Shaping a nanobody against a MOSC domain protein

The target is a MOSC domain-containing protein from Alphaproteobacteria, or possibly one domain of it: MWTNPREEADERSPEARGPMMGQVAELWRYPVSSMAGEQLTVARVEAGGIAGDRIWGVLDEATGRIASPGREKHFIGVPRAHARIADGGVAVSVDGRSWAGPEDASMREALSTIFGFKPMLTPFDPVGSGGFRPRYEHAPIHLLTTAALRSLSRELPDSVIDTRRFRPNILVDWQDEDDAMPEKDWIGREIRIGDVVLRGTRPCGRCGFITIEQDRLPVDVEILRRVVQRHGRDFGIYCDVVIPGHVTTGATVVVA

The starting binder is a nanobody, numbered sequentially along its chain: EVQLQASGGGFVQPGGSLRLSCAASGATLDDYDHGWFRQAPGKEREFVSAISLDIDTTHYYADSVKGRFTISRDNSKNTVYLQMNSLRAEDTATYYCAWDRADTESSGWQYWGQGTQVTVSS

Computed backbone of the complex, before any changes:
């Protein structure tokens, strides 16, 4: 039998805890699912998550299969491509320097060379439309702390532990060095960041994506092995959006 | 709806063996990751073993069971197994299986079986 953090908190006196505080260290958006994303200084948080986050998908044109780079060798090249929001739309790049729209013929050819298959980049259809959607339920916000990253780095001193492996929207700077993953205790609680209010909902499970090569991140299977061994595959949390607004890097984070 | 049934627990002497089974209905093995966890009275649940359907279908073991326990699966019976050899008193616990649908950005363990008790005592 497993218990969630709210049930464990009932066995521990929650009145002994004061307000917990940290700061937004990094903000991220990933306009094309499975591709590298972009770091932001200000993010618009809507009911469905960060505006512009995971709004397009990558398909193999020949099979119609959606990219799954942590699960299938066929797709391991996809995270080497980059996506950003520019001029009100999605732009993509193979090298992070030359950018084009996702339907540009020369860019599709360049992506095909890196991926080893001919890609089709397609916007996701609306929720409930019965159309093209991600294979999994997209949580609005993925949140991770610097405490979790530091704890993992201490256990794996030869590994490159980097935010990009875990693809969070919000990385919270959290100074409690005694807790290996303090955000697990935020499940069921409100998380206030300026005028934005989030609610922790469930842990984020990890797959092989965190081990694959990205720019300056070597292949490293020991990272997933340790996350599985220490946390049962959980690393970071998902959140719902209670009150939308804007989040700025450096903003105070208060866990109620 | 995916439902998991864990079975195969029992009493065994130290050094003995047991095989736990986790049978599923409402899903097939091929699209899921599989895990085993255990919880002794008064202790937190801990990881025991997992199969990830990543590129290489990696098998994971907690350090305390590596070399003694083996996770495996049988598609024809829609069942995941945990073979436990060289059992020790410290292995006494309720054992739980868990399945999670594999995807690119993973979710937490979504489906849990009811526990099966393993008791190792002389």

The site spans target loops bearing Arg71, Tyr136, Gly205 and Arg233, and a helix bearing Leu224, Val228 and Gln229. The binder's framework meets the helix, while its variable loops, CDR1, CDR2 and CDR3, reach the target's loops. All structures and outcomes here are computed, with no experiment behind them.

1. Binder Asp33 in CDR1 forms salt bridges with target Arg71 and Arg233, Ser52 in CDR2 grazes target Arg71, and Glu105 in CDR3 contacts target Arg54, Tyr136 and Tyr238. What do Asp33 to Glu, Ser52 to Leu and Glu105 to Thr do to engagement? Stronger engagement is predicted, and this candidate becomes the running best. Glu33 keeps both bridges, Leu52 rests against target Leu224 and Arg233, and Thr105 makes only light contact. Leucine's added nonpolar surface may help, though no change is isolated.

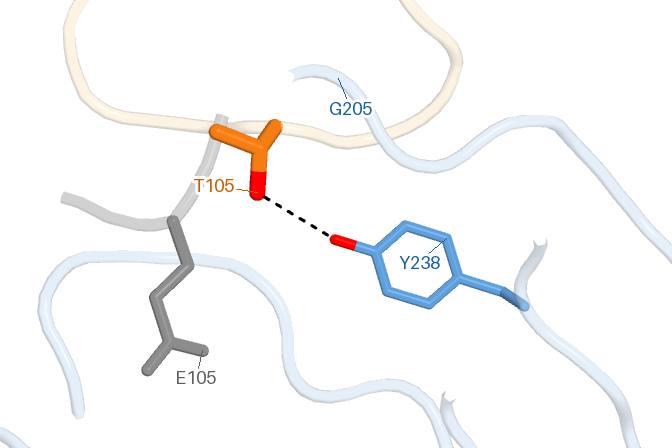
Glu105 to Thr near target Gly205 and Tyr238, with the old binder overlaid on the new pose, the old side chain gray, the new orange and target residues blue. These views use one predicted model apiece and draw its polar contacts as dashes; a bond that most other predictions lack is treated as absent in the text.

2. Binder Leu52 lies against target Leu224 and Arg233, while Trp109 in CDR3 meets that arginine and hydrogen-bonds to target Gly232. How do Leu52 to Asp and Trp109 to Glu affect the bound state? It is predicted to be greatly destabilised. No reliable placement emerges, perhaps because carboxylates cannot replace hydrophobic packing, even beside an arginine.

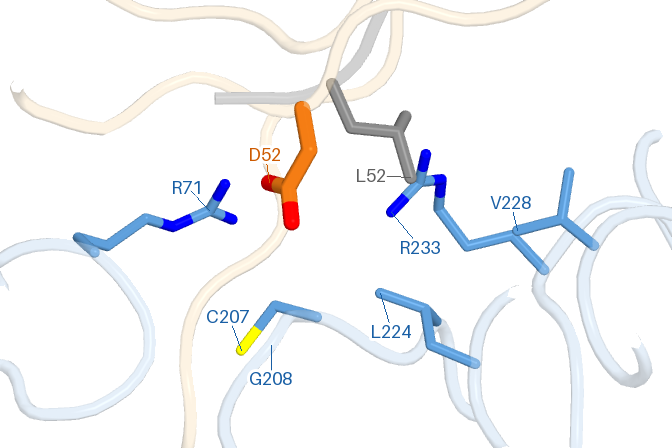
Leu52 to Asp near target Leu224, Val228 and Arg233.

3. Binder Ser106 in CDR3 skims target Glu137, Arg202, Pro203 and Tyr238. Does Ser106 to Gly make a weaker or stronger partner? Stronger, by prediction, and the change is kept. Gly106 makes a backbone hydrogen bond to target Tyr238. Without a side chain, the loop can probably bring its backbone closer.

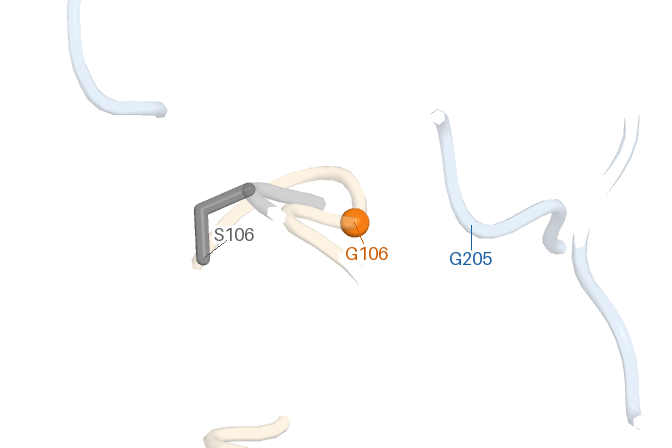
Ser106 to Gly near target Gly205, with the old binder overlaid on the new pose.

4. In CDR3, the backbone of Ala102 hydrogen-bonds to target Arg71, and Ser107 brushes the target around Pro203. Do Ala102 to Met and Ser107 to Gly damage the interface? No, binding is expected to benefit, and both carry forward. Met102 settles against target Gly205, Arg206, Cys207 and Arg233, while Gly107 stays in light contact. Binder Asp103 also gains salt bridges. Flexible methionine plausibly fills space that alanine leaves empty, though glycine may contribute.

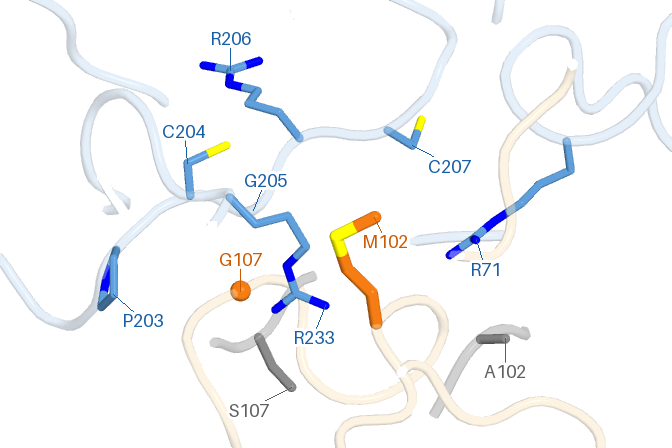
Ala102 to Met and Ser107 to Gly near target Gly205, Cys207 and Arg233, with the old binder overlaid on the new pose.

5. In CDR2, Leu53 contacts target Arg71 and Asp54 grazes target Gly70; in CDR3, Gly107 skims target Gly205 and Gly108 hydrogen-bonds to target Arg233 and Asp234. With Leu53 to Trp, Asp54 to Asn, Gly107 to Met and Gly108 to Tyr, does the binder hold on as well? No, its predicted hold is far weaker. Asn54 bonds to target Thr211, but binder positions 53 and 108 lose their backbone bonds. Bulk replacing the glycines may push CDR3 away.

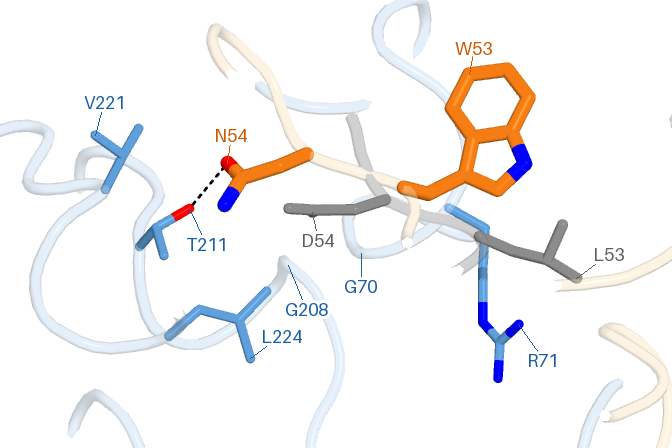
Leu53 to Trp and Asp54 to Asn near target Arg71 and Thr211.

6. Binder Asp103 pairs with target Arg71 and Arg135 and bonds to target Tyr136, while Gly108 bonds to target Arg233 and Asp234. Do Asp103 to Gly and Gly108 to Phe leave binding better or worse than the running best? Far worse, as modelled. There is no dependable structure to inspect, so lost charge pairing and a crowded loop are only possible explanations.

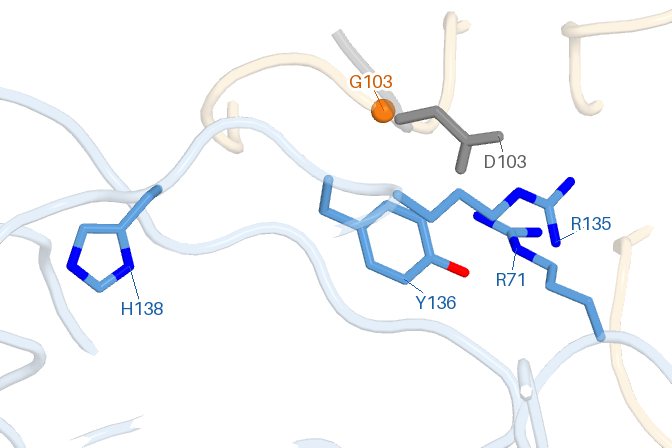
Asp103 to Gly near target Arg71, Arg135 and Tyr136.

7. Binder Asp30 in CDR1 has no steady partner, Asp54 grazes target Gly70, Asp56 in CDR2 pairs with target Lys73, and Thr104 in CDR3 brushes target His138. What follows for engagement from Asp30 to Ser, Asp54 to Gly, Asp56 to Glu and Thr104 to Lys? Predicted engagement strengthens, and all four changes are kept. The new residues touch the target lightly at most, and binder positions 56 and 103 lose their salt bridges. The contacts do not explain the gain.

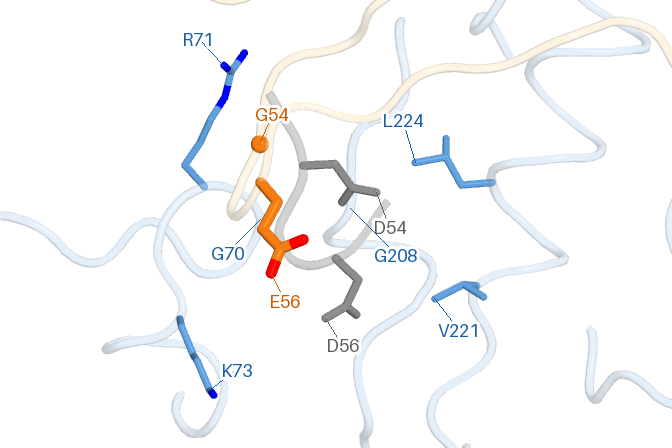
Asp54 to Gly and Asp56 to Glu near target Gly70, Arg71 and Lys73.

8. Binder Asp103 now simply rests against target Tyr136. How would you characterise the impact of Asp103 to Gly alone? The modelled bound state is destabilised. Gly103 keeps only faint contacts, and binder Met102 loses target Gly205 and Arg206. The aspartate may help position its neighbour even without salt bridges.

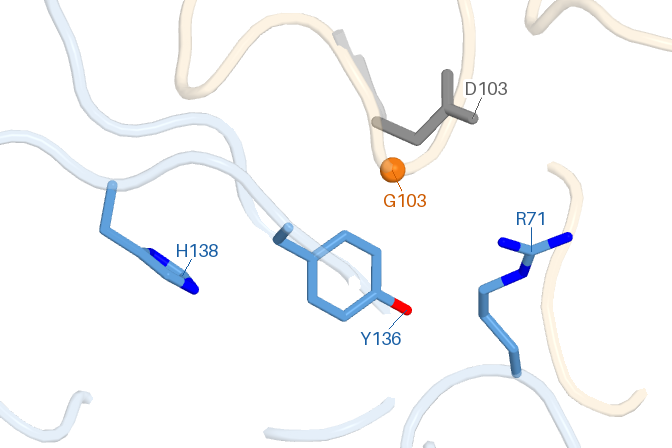
Asp103 to Gly near target Arg71, Tyr136 and His138.

9. Binder Gly54 skims target Gly70 and Arg71, the Thr105 backbone bonds to target Arg202, and Gly106 now bonds to target His138 and Gly205. Do Gly54 to Ser, Thr105 to Glu and Gly106 to Ser give a weaker or stronger partner? Much weaker, the prediction says. Glu105 leans on target His138, but those backbone bonds vanish and binder Met102 loses much of its packing. This fits the earlier preference for glycine at 106, without singling it out.

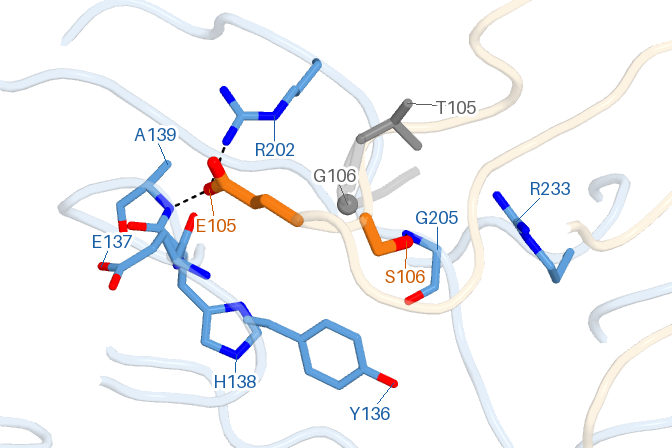
Gly106 to Ser and Thr105 to Glu near target His138, Arg202 and Gly205.

10. Binder Lys104 has only a glancing contact with target His138. Does Lys104 to Pro damage the interface? Yes, predicted binding suffers severely. Pro104 meets target Tyr136, but binder Thr105, Gly106 and Gly108 lose backbone bonds to target Arg202, Gly205 and Asp234, respectively. Proline's ring restricts the backbone and probably distorts the stretch that follows.

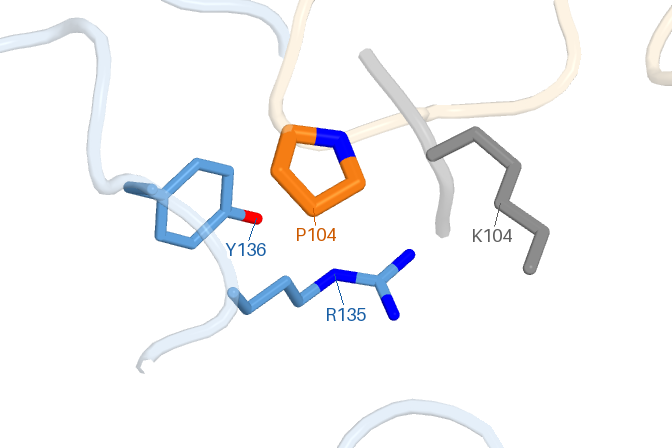
Lys104 to Pro near target Arg135 and Tyr136, with the old binder overlaid on the new pose.

11. Binder Ile55 in CDR2 lies along target Arg71, Glu72 and Lys73, bonding backbone to backbone with the arginine, while Gly107 skims the target around Gly205. Does a candidate with Ile55 to Val and Gly107 to Ser hold on as well as before? No, it is expected to hold far less well. Ser107 bonds to target Arg202 and Arg233, but Val55 loses target Arg71 and binder Met102 loses some packing. Either change could unseat its loop.

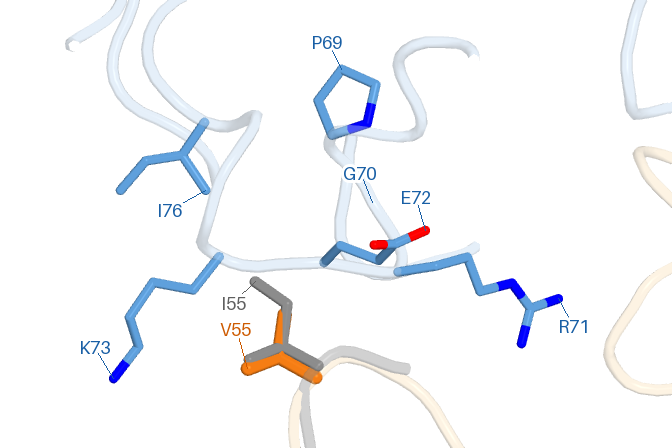
Ile55 to Val near target Arg71, Glu72 and Lys73.

12. Binder Ile55, Asp103 and Thr105 contact target Arg71, Tyr136 and Arg202, respectively. Is binding better or worse with Ile55 to Val, Asp103 to Glu and Thr105 to Ala? It is computed to be far worse. Glu103 gains a salt bridge to target Arg135, but Val55 again loses target Arg71, and CDR3 gives up backbone bonds to target Arg202, Gly205 and Asp234. Valine may be too short, though it is not tried alone.

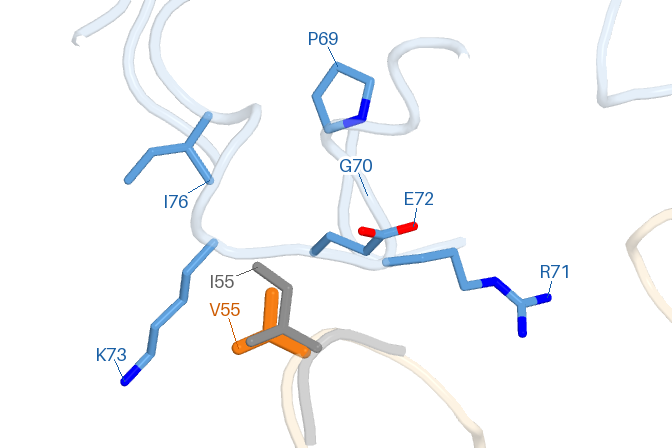
Ile55 to Val near target Gly70, Arg71 and Ile76.

13. Binder Leu52 rests on target Arg233, and Lys104 brushes target His138. What would you predict for engagement after Leu52 to Met and Lys104 to Ser? Much weaker engagement is expected. Met52 adds contact with target Val228 and Ser104 has no steady partner, while binder Asp63 loses its bond to target Gln229 and binder Met102 loses packing. The local gain may come at the expense of fit elsewhere.

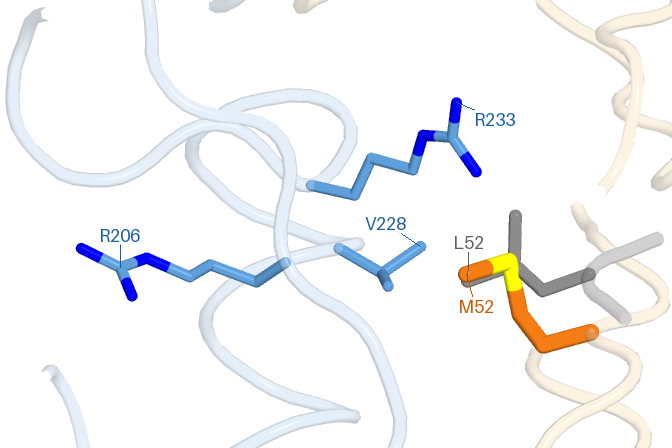
Leu52 to Met near target Arg206, Val228 and Arg233.

14. Binder Ile55 holds target Arg71, Asp100 in CDR3 pairs with target Arg233, Met102 covers target Gly205 through Cys207, and Gly107 grazes target Gly205. What happens to the bound state with Ile55 to Glu, Asp100 to Tyr, Met102 to Tyr and Gly107 to Tyr? It is strongly destabilised in the prediction. Every tyrosine finds contacts, but the salt bridge at 100 disappears, Tyr102 shifts to target Arg71 and Tyr136, and binder Gly108 loses its bonds. The rings probably disrupt the close fit of CDR3, while Glu55 also loses target Arg71.

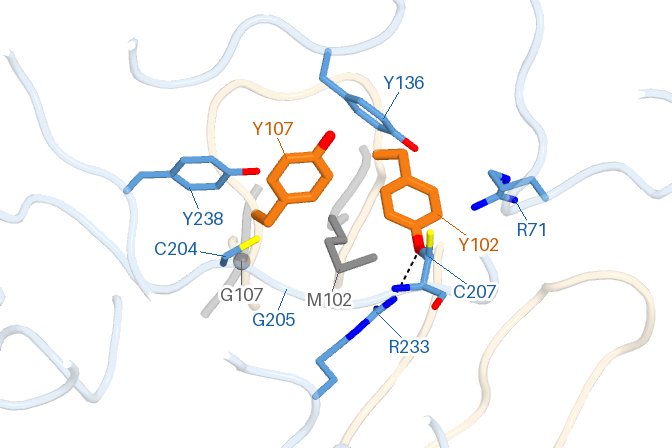
Met102 to Tyr and Gly107 to Tyr near target Arg71, Tyr136 and Tyr238.

15. Binder Leu53 and Gly54 lightly touch target Arg71, and Asp100 pairs with target Arg233. Do Leu53 to Ile, Gly54 to Ile and Asp100 to Glu make a weaker or stronger partner? Weaker, as modelled. Ile54 reaches target Cys207, Gly208 and Leu224, but the binder shifts, its Ile55 loses packing, and Glu100 fails to keep the salt bridge. Added bulk or a longer acid may disturb the alignment.

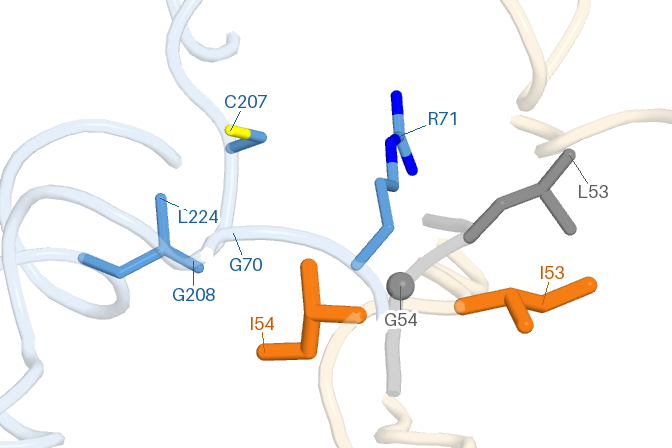
Gly54 to Ile and Leu53 to Ile near target Arg71, Cys207 and Leu224.

16. Binder Leu53 and Gly54 graze target Arg71, and Gly107 skims the target around Gly205. With Leu53 to Trp, Gly54 to Phe and Gly107 to Ser, is the hold as good as before? No, the predicted hold is weaker. Phe54 nestles among target residues including Gly70, Ile76 and Ile212, and Trp53 and Ser107 gain hydrogen bonds. Yet the binder shifts and its Ile55 and Met102 lose packing, suggesting that new contacts displace more useful ones.

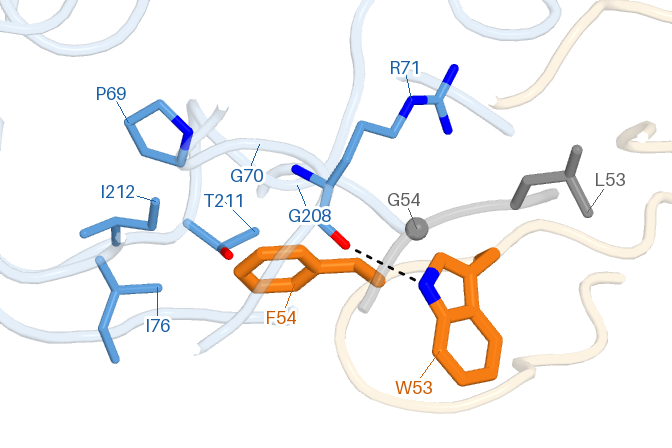
Gly54 to Phe and Leu53 to Trp near target Arg71, Ile76 and Ile212.

The overall best is candidate 7, which also carries the changes from candidates 1, 3 and 4. It has a confidently modelled interface and is predicted to be far better than the start: EVQLQASGGGFVQPGGSLRLSCAASGATLSDYEHGWFRQAPGKEREFVSAILLGIETTHYYADSVKGRFTISRDNSKNTVYLQMNSLRAEDTATYYCAWDRMDKTGGGWQYWGQGTQVTVSS

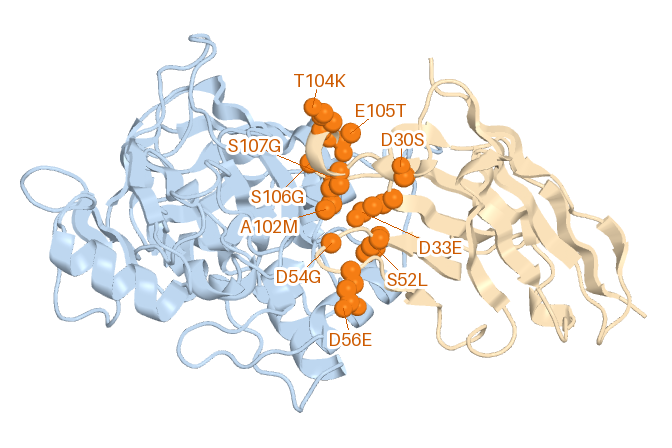
The final complex, with the target pale blue, the binder pale orange and side chains that differ from the start as orange spheres.

What, then, does this target want? The predictions favour surrounding target Arg233 with acids at binder positions 33 and 100 and hydrophobic side chains at Leu52, Met102 and Trp109, with the methionine also covering target Gly205 through Cys207. They favour keeping binder Ile55 along the target's Arg71 loop and binder Asp103 against target Tyr136. The framework supplies aromatic Phe47 and Tyr60 against the target helix, with hydrogen bonds from binder Tyr61 and Asp63, though these positions are never varied.

In CDR3, the predictions favour Thr105 followed by glycines at 106 through 108, a stretch that bonds to the target through its backbone. They argue most directly against proline at 104, glycine at 103 and serine at 106. Less directly, since the changes come in groups, they discourage bulk at 54, 107 or 108, a shorter side chain at 55, and acids at 52 or 109.